The target was a UspA domain-containing protein from an Actinomycetota bacterium, possibly a single domain of it: MTTGNEPNLNEGSPRLTTFVVGVDVSPESLYSLDLAAAIGAPHDVKLVVVHVRTHPGSLGFTPGAAGEYEKSMHEVDDLVHVEVSKRLADYSGESTVVMRDGHVGHELLDVAEEVDADLVIIGHRSHGPVRDAILGSAAASTVHHSHRSVLVAIPPRVGD

The starting design was a 63-residue minibinder with two helices: MSKSFEERAEELRRKLEKRHERLSKEIKKDIDEIEDEELKRELKKKLEEFSRYFMDKIRRLRR

Here is the predicted structure of the unmutated complex.
Amino acid sequence: MTTGNEPNLNEGSPRLTTFVVGVDVSPESLYSLDLAAAIGAPHDVKLVVVHVRTHPGSLGFTPGAAGEYEKSMHEVDDLVHVEVSKRLADYSGESTVVMRDGHVGHELLDVAEEVDADLVIIGHRSHGPVRDAILGSAAASTVHHSHRSVLVAIPPRVGD
Amino acid sequence: MSKSFEERAEELRRKLEKRHERLSKEIKKDIDEIEDEELKRELKKKLEEFSRYFMDKIRRLRR
Repeated sequence: MTTGNEPNLNEGSPRLTTFVVGVDVSPESLYSLDLAAAIGAPHDVKLVVVHVRTHPGSLGFTPGAAGEYEKSMHEVDDLVHVEVSKRLADYSGESTVVMRDGHVGHELLDVAEEVDADLVIIGHRSHGPVRDAILGSAAASTVHHSHRSVLVAIPPRVGD
Repeated sequence: MSKSFEERAEELRRKLEKRHERLSKEIKKDIDEIEDEELKRELKKKLEEFSRYFMDKIRRLRR
């Protein structure tokens, strides 16, 4: 019997234990968090919420300016973390928030490997036309490089 | 809870936009005092690149 690729009919349904969810300030990432929680709740899935700071490595103008820009980035991070905590306040399973620095897709997949995630959930980033053919670079990279199932969360459209 | 996420995000966006405007003016003034023209050009380019990154980051705080 093998459980690596497909469920065994004699053993029941596949088990879902851990999801990795990428978040930032964008509406798409917050929707991806809500969707992850909705899918994970029936199975008490552990949610590992990953916030990747994509900030350039150096702000190297002056120490004073660098400090104020770093403070600004922390203020954005705090806003995101407060909102994540609020949205997960009633989540039935375990949840944690992890901070990473670097490329979003790479860091999400690294965390997914570390926690042996069953699913990696990332938001669809759209800045242009209404068509849903535009996939953000972080989502595209994650899909192309993942050895795990990836869910690209797309918020439902508001009526017609 | 008295404020929505959208309200808090917009307040932060305005605050950070003003901070960036002030800091970029100060940095540009310092760069303009540099005598090495090649270094001046390079630092102005880096400031523009960072400004685009920073403004994109804070624009995500609104819809």

The site lay along a target helix carrying Glu68, Tyr69, Ser72, Met73, Glu75, Val76, Leu79 and Glu83, flanked by loops bearing Val25, Leu59 and Phe61. The binder's first helix laid Phe5, Leu12, Leu16 and Leu23 against the site and formed salt bridges through Arg8, Lys15, Arg19 and Arg22. Its second helix contributed mainly nonpolar and aromatic packing. All structures and changes in binding described here were computed, and none was measured.

The first variant combined K57M and R59D, and predicted binding was improved. Binder Met57, on the second helix, packed on target Met73 as lysine had, while position 59 made no lasting contact with either side chain. Binder Leu23 also gained packing on target Ala65. Methionine offers lysine's reach without its charge, which may suit a nonpolar neighbour, though the pair was not tested separately. Both replacements entered the current lead.

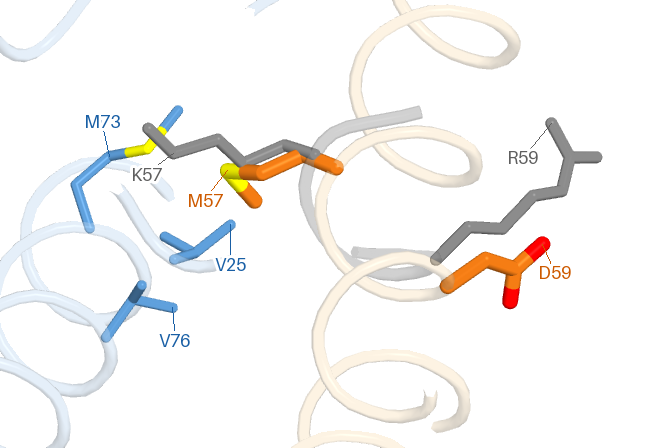
K57M and R59D are shown with target Val25, Met73 and Val76, with old side chains in gray, new ones in orange and target residues in blue. The close-ups each come from a single predicted structure, whose polar contacts are dashed; only those that persist from model to model count as bonds in the text.

L23K, M57V and R63N together reduced predicted binding. Binder Lys23 kept leucine's packing on target Ala65, Glu68 and Tyr69 and added a salt bridge to Glu68. The shorter Val57, however, lost target Met73 and only grazed Val25 and Val76. The binder's last residue brushed target Pro27 before and after. The new charge pair apparently did not make up for lost reach at 57 or a less hydrophobic residue at 23.

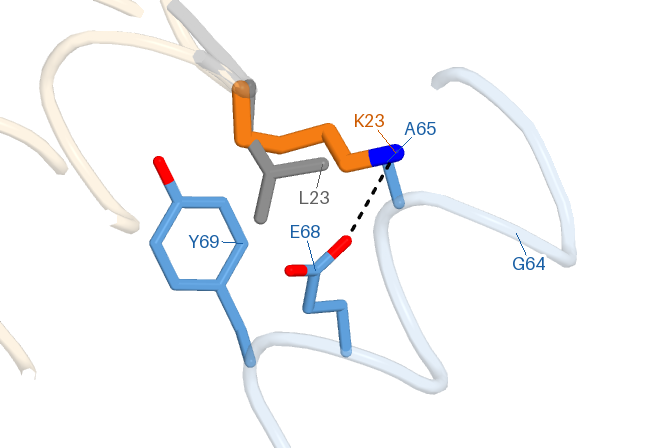
L23K is shown beside target Gly64, Ala65, Glu68 and Tyr69.

With L47A and F54N, both on the second helix, predicted binding was reduced. Binder Ala47 still met target Phe61, though with less surface to offer than leucine. Asn54 kept target Tyr69 but lost the packing that phenylalanine had made on Ser72. Binder Arg19 gained contact with target Lys71, but shrinking two hydrophobic side chains probably left the interface less well filled.

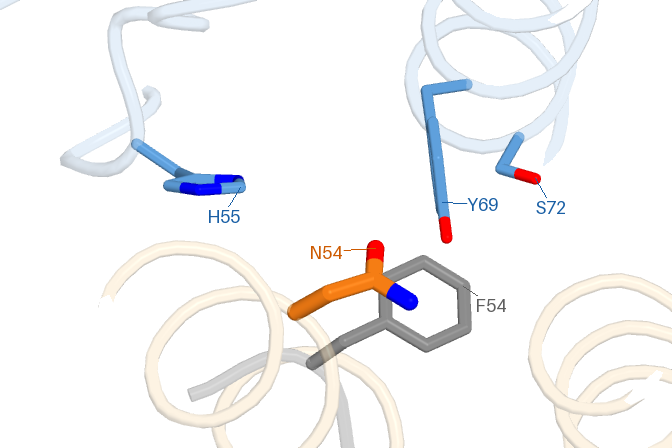
F54N appears with target His55, Tyr69 and Ser72.

The next variant carried R8K, D30N, D56G and R60I, and its predicted binding was reduced. Binder Lys8 lost arginine's salt bridge to target Glu83, and Ile60 exchanged a bridge to target Asp24 for packing on Val25 and Ser26. Binder positions 30 and 56 had only skimmed the target. The missing charge pairs were a plausible cause, as was glycine's tendency to loosen a helix.

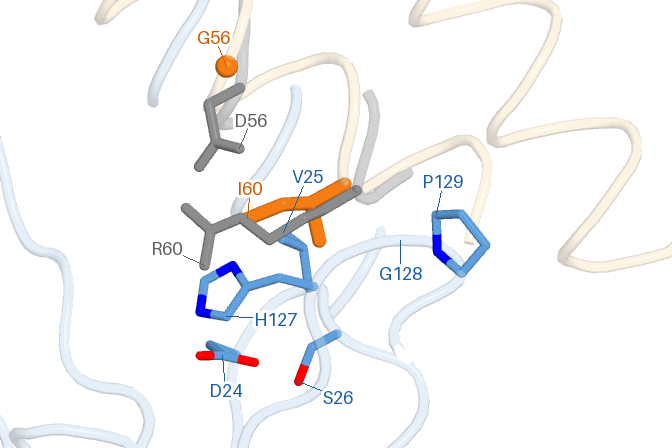
R60I and D56G are drawn near target Asp24, Val25, Ser26, His127, Gly128 and Pro129.

Predicted binding was sharply reduced by A9D, K15M, L23M and R63M. No reliable bound structure emerged, so only the old contacts offered clues. Methionine at binder position 15 could not keep lysine's salt bridge to target Glu75, and Asp9 put a charge where alanine had been close to target Leu79. Either may have hurt, as may disturbing binder Leu23.

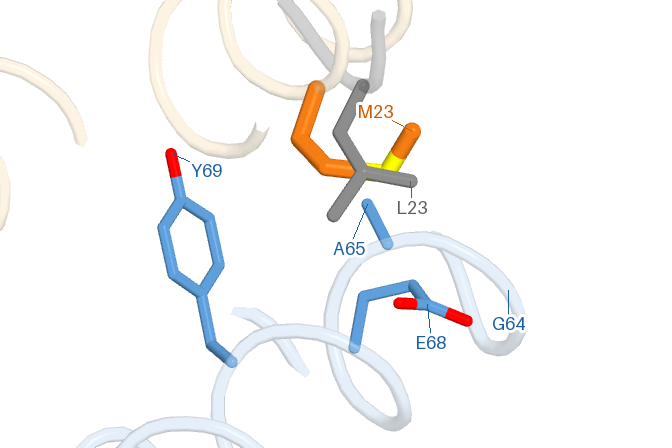
L23M is shown with target Gly64, Ala65, Glu68 and Tyr69.

Pairing L16K with D56Q also greatly reduced predicted binding, and the binder could not be placed with confidence. Binder Leu16 had rested on target Ser72 in the middle of the site, whereas Asp56 had merely brushed target Gly128. The cost of burying a lysine charge seemed the likelier explanation.

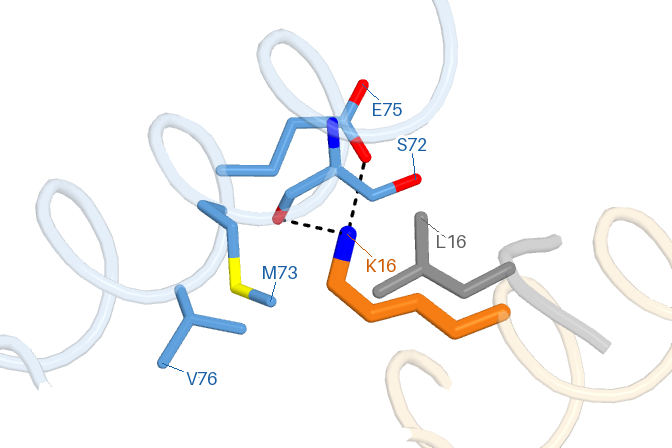
L16K is drawn against target Ser72, Met73, Glu75 and Val76.

For R8H, L12Y and M57L, predicted binding was much reduced. Binder His8 lost the bridge to target Glu83. Tyr12 formed hydrogen bonds to target Glu75 and the backbone of Ser72, but gave up leucine's packing on Leu79. Binder Leu57 packed on target Val76 instead of Met73. The added hydrogen bonds did not appear to compensate for the lost salt bridge and rearranged nonpolar contacts.

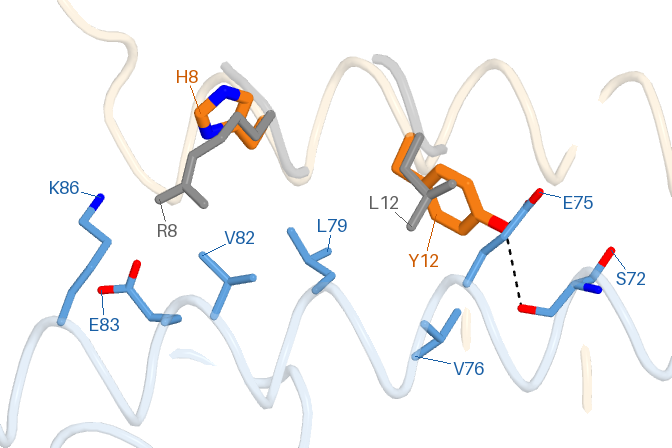
L12Y and R8H appear with target Ser72, Glu75, Val76, Leu79, Val82, Glu83 and Lys86.

M1S, K45R and R63Q improved predicted binding. Binder positions 1 and 45 had no persistent target contact before or after. Gln63, at the binder's tail, lightly touched target Glu28 as well as Pro27, which arginine had already grazed. These faint contacts did not explain the gain. The variant became the current lead.

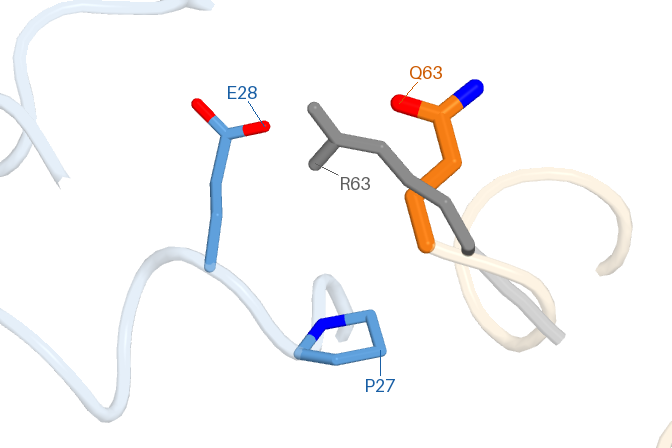
R63Q is shown beside target Pro27 and Glu28.

A variant with F5Y, F50G, M57K and Q63R left predicted binding essentially unchanged. Binder Tyr5 kept packing on target Leu30, Leu79 and Glu83, reached Pro27 and added a hydrogen bond to the Val25 backbone. Arg63 made a backbone hydrogen bond with target Glu28. Against that, Gly50 gave up the ring's packing on target Pro56, Leu59 and Tyr69, and Lys57 moved from target Met73 to Thr54.

Gains and losses may have cancelled, with binder Tyr53 and Phe54 partly covering for the missing ring through new contacts with target Gly57 and Leu59, respectively. The current lead was retained.

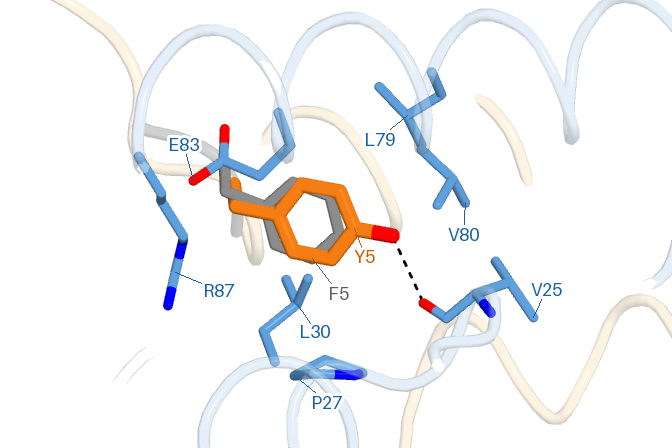
F5Y is drawn with target Val25, Pro27, Leu30, Leu79, Val80, Glu83 and Arg87.

Predicted binding was improved when I27L, E48R, Y53A and R60A were made together. Binder Tyr53 had covered target Thr54, His55, Pro56 and Met73, whereas the small Ala53 packed on Leu59. Leu27 kept target Phe61 but left Ala65, Ala60 lost arginine's contact with target His127, and position 48 stayed clear of the target.

Elsewhere, binder Phe50 gained target Ala65, and binder Arg19 took over the salt bridge to target Glu68 from Arg22, while binder His20 lost contact with target Tyr69. Removing bulk may have let the helices settle differently, though no one replacement could be credited. All four were carried into the current lead.

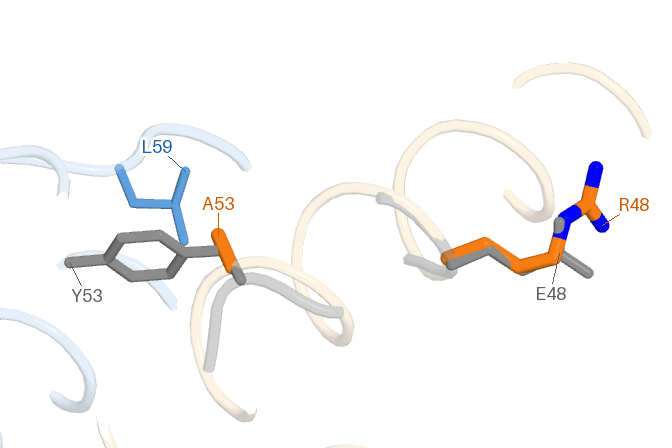
Y53A and E48R are shown with target Leu59, with the old binder laid onto the new pose.

F50M with R62M left predicted binding greatly reduced. Binder Phe50 had sat among target Leu59, Phe61, Ala65 and Tyr69, but methionine only grazed Ser58. Binder Leu47, Ala53 and Met57 lost contacts too. Since position 62 made no stable contact in either form, losing the ring was the likelier cause. Glycine had been tolerated at 50 in a variant that still had Tyr53, so the ring may have mattered more once that neighbour was gone.

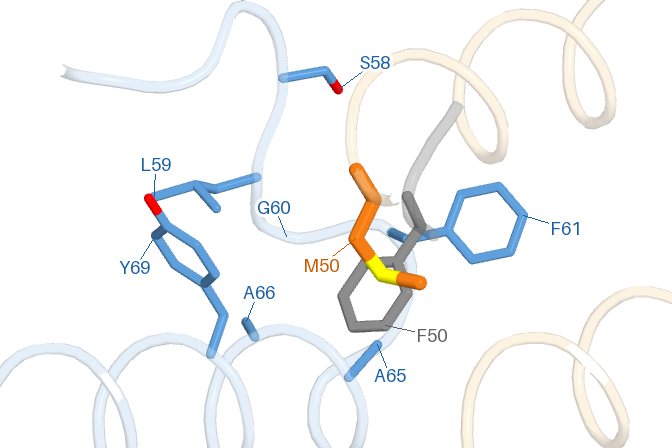
F50M appears among target Ser58, Leu59, Gly60, Phe61, Ala65, Ala66 and Tyr69.

L23F, L27R and L61Y reduced predicted binding by a wide margin, and the binder shifted on the target. Binder Phe23 added contact with target Gly64, Arg27 left target Phe61 for Thr62, and Tyr61 left target Val25 and Val76 for Pro27. Binder Leu47 and Phe50 also lost target Phe61. The larger side chains probably did not fit where the leucines had sat.

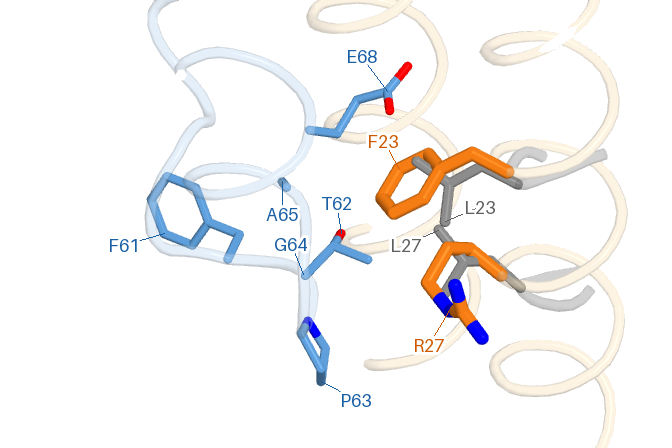
L23F and L27R are drawn with target Phe61, Thr62, Pro63, Gly64, Ala65 and Glu68.

Under F5M, K15R, L47A and F50Y, predicted binding was strongly reduced. Binder Met5 kept phenylalanine's partners, but Arg15 failed to hold lysine's bridge to target Glu75. Ala47 scarcely reached target Phe61, and Tyr50 kept target Leu59 and Ala65 while losing Phe61 and Tyr69. Binder Leu43 picked up target Phe61, yet the thinned hydrophobic cluster and missing bridge could each have contributed.

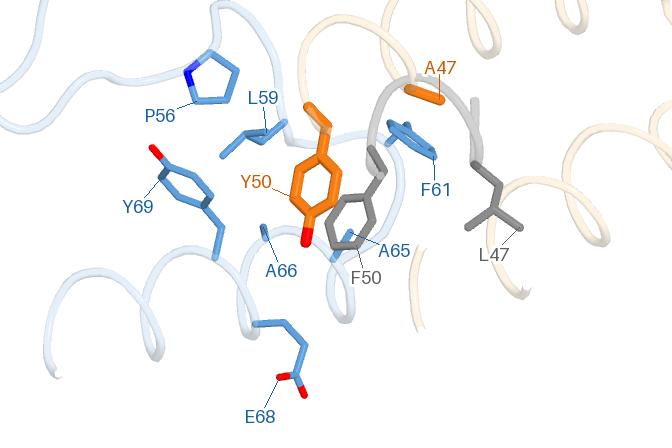
F50Y and L47A are shown near target Pro56, Leu59, Phe61, Ala65, Ala66, Glu68 and Tyr69.

The combination of A9Q, R19K and F50V heavily reduced predicted binding, leaving no dependable model of the complex. Binder Arg19 had bridged target Glu68 and Glu75 and hydrogen-bonded to Ser72, a network that lysine's single amino group would struggle to match. Valine probably could not fill the space of binder Phe50, and Gln9 added bulk near target Leu79.

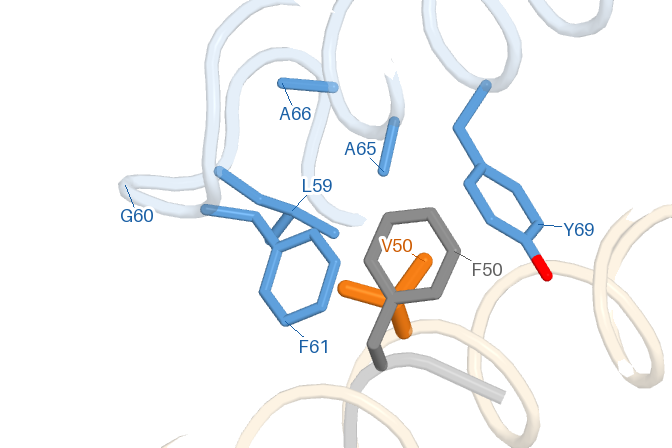
F50V appears with target Leu59, Gly60, Phe61, Ala65, Ala66 and Tyr69.

After R19Y, A53F and M57T, predicted binding was severely reduced and the binder's position was uncertain. Tyrosine removed the charge of binder Arg19, and Phe53 restored bulk beside target Leu59. Binder Met57 had by then reached target His55, Tyr69, Ser72, Met73 and Val76, a span that threonine was probably too short to cover.

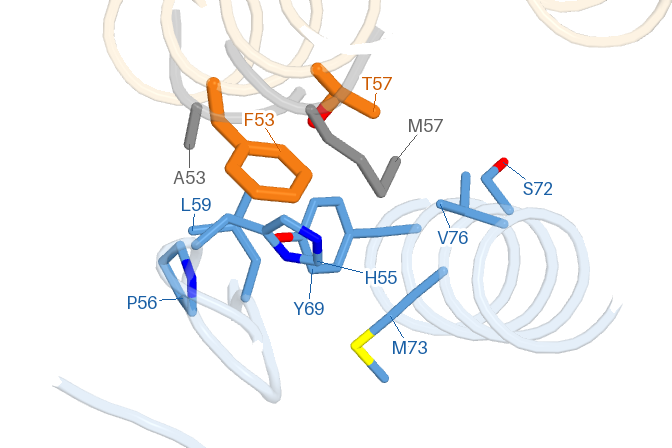
M57T and A53F are shown with target His55, Pro56, Leu59, Tyr69, Ser72, Met73 and Val76, with the variant laid onto the earlier design's pose.

R8K, L16I, R19Y and I31R brought a large reduction in predicted binding. Binder Lys8 packed on target Leu79 without bridging to Glu83, and Tyr19 only brushed target Glu68, Lys71 and Ser72. Ile16 still packed on target Ser72, while Arg31 lost isoleucine's light touch on target Phe61. Binder Phe50, Ala53 and Phe54 also lost contacts. The vanished salt bridges were the most evident explanation.

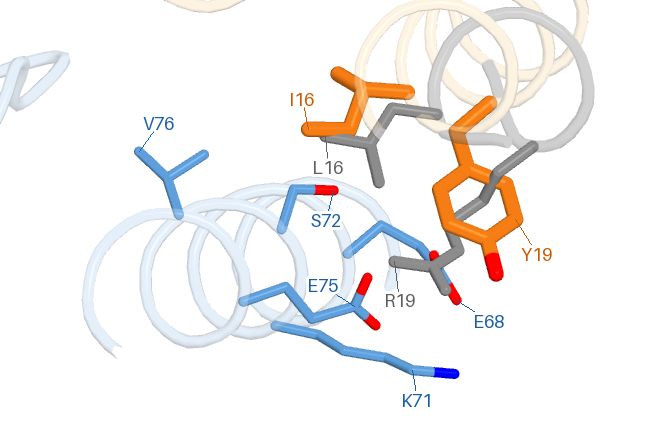
R19Y and L16I are drawn against target Glu68, Lys71, Ser72, Glu75 and Val76.

The best design overall carried M1S, I27L, K45R, E48R, Y53A, K57M, R59D, R60A and R63Q. Its modelled interface was confident, and its predicted binding was greatly improved over the start: SSKSFEERAEELRRKLEKRHERLSKELKKDIDEIEDEELKRELKRKLREFSRAFMDMIDALRQ

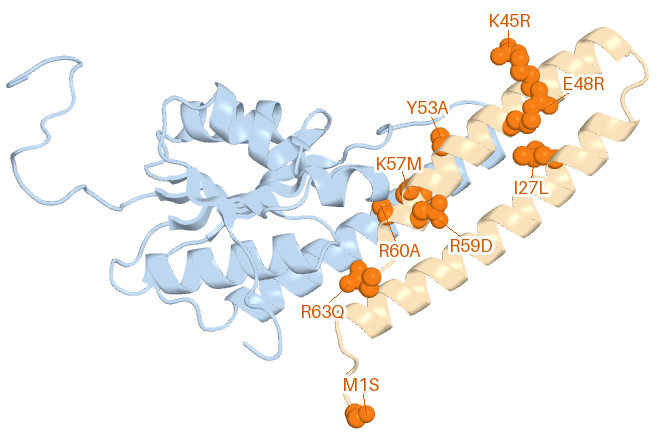
The final complex shows the target in pale blue and the binder in pale orange, with side chains that differ from the start as orange spheres.

The predictions favored a binder that met the target's acidic residues with Arg8 at Glu83, Lys15 at Glu75 and Arg19 between Glu68 and Glu75. Between and beside those charges they favored nonpolar packing: binder Phe5 on target Leu30 and Leu79, Leu12 on Val76 and Leu79, Leu16 on Ser72, Leu23 on Ala65, Leu27 and Leu47 on Phe61, and Leu61 on Val25 and Val76. Target Tyr69 and its surroundings were best served by binder Phe50 and Phe54, a small residue at 53 and a long, flexible methionine at 57.

Because replacements always came in groups, these preferences remained inferences. The predictions argued against swapping the basic residues at binder positions 8, 15 and 19 even for one another, putting charge at 16, shortening 47, 54 or 57, enlarging the interface leucines, or replacing Phe50 once position 53 was small.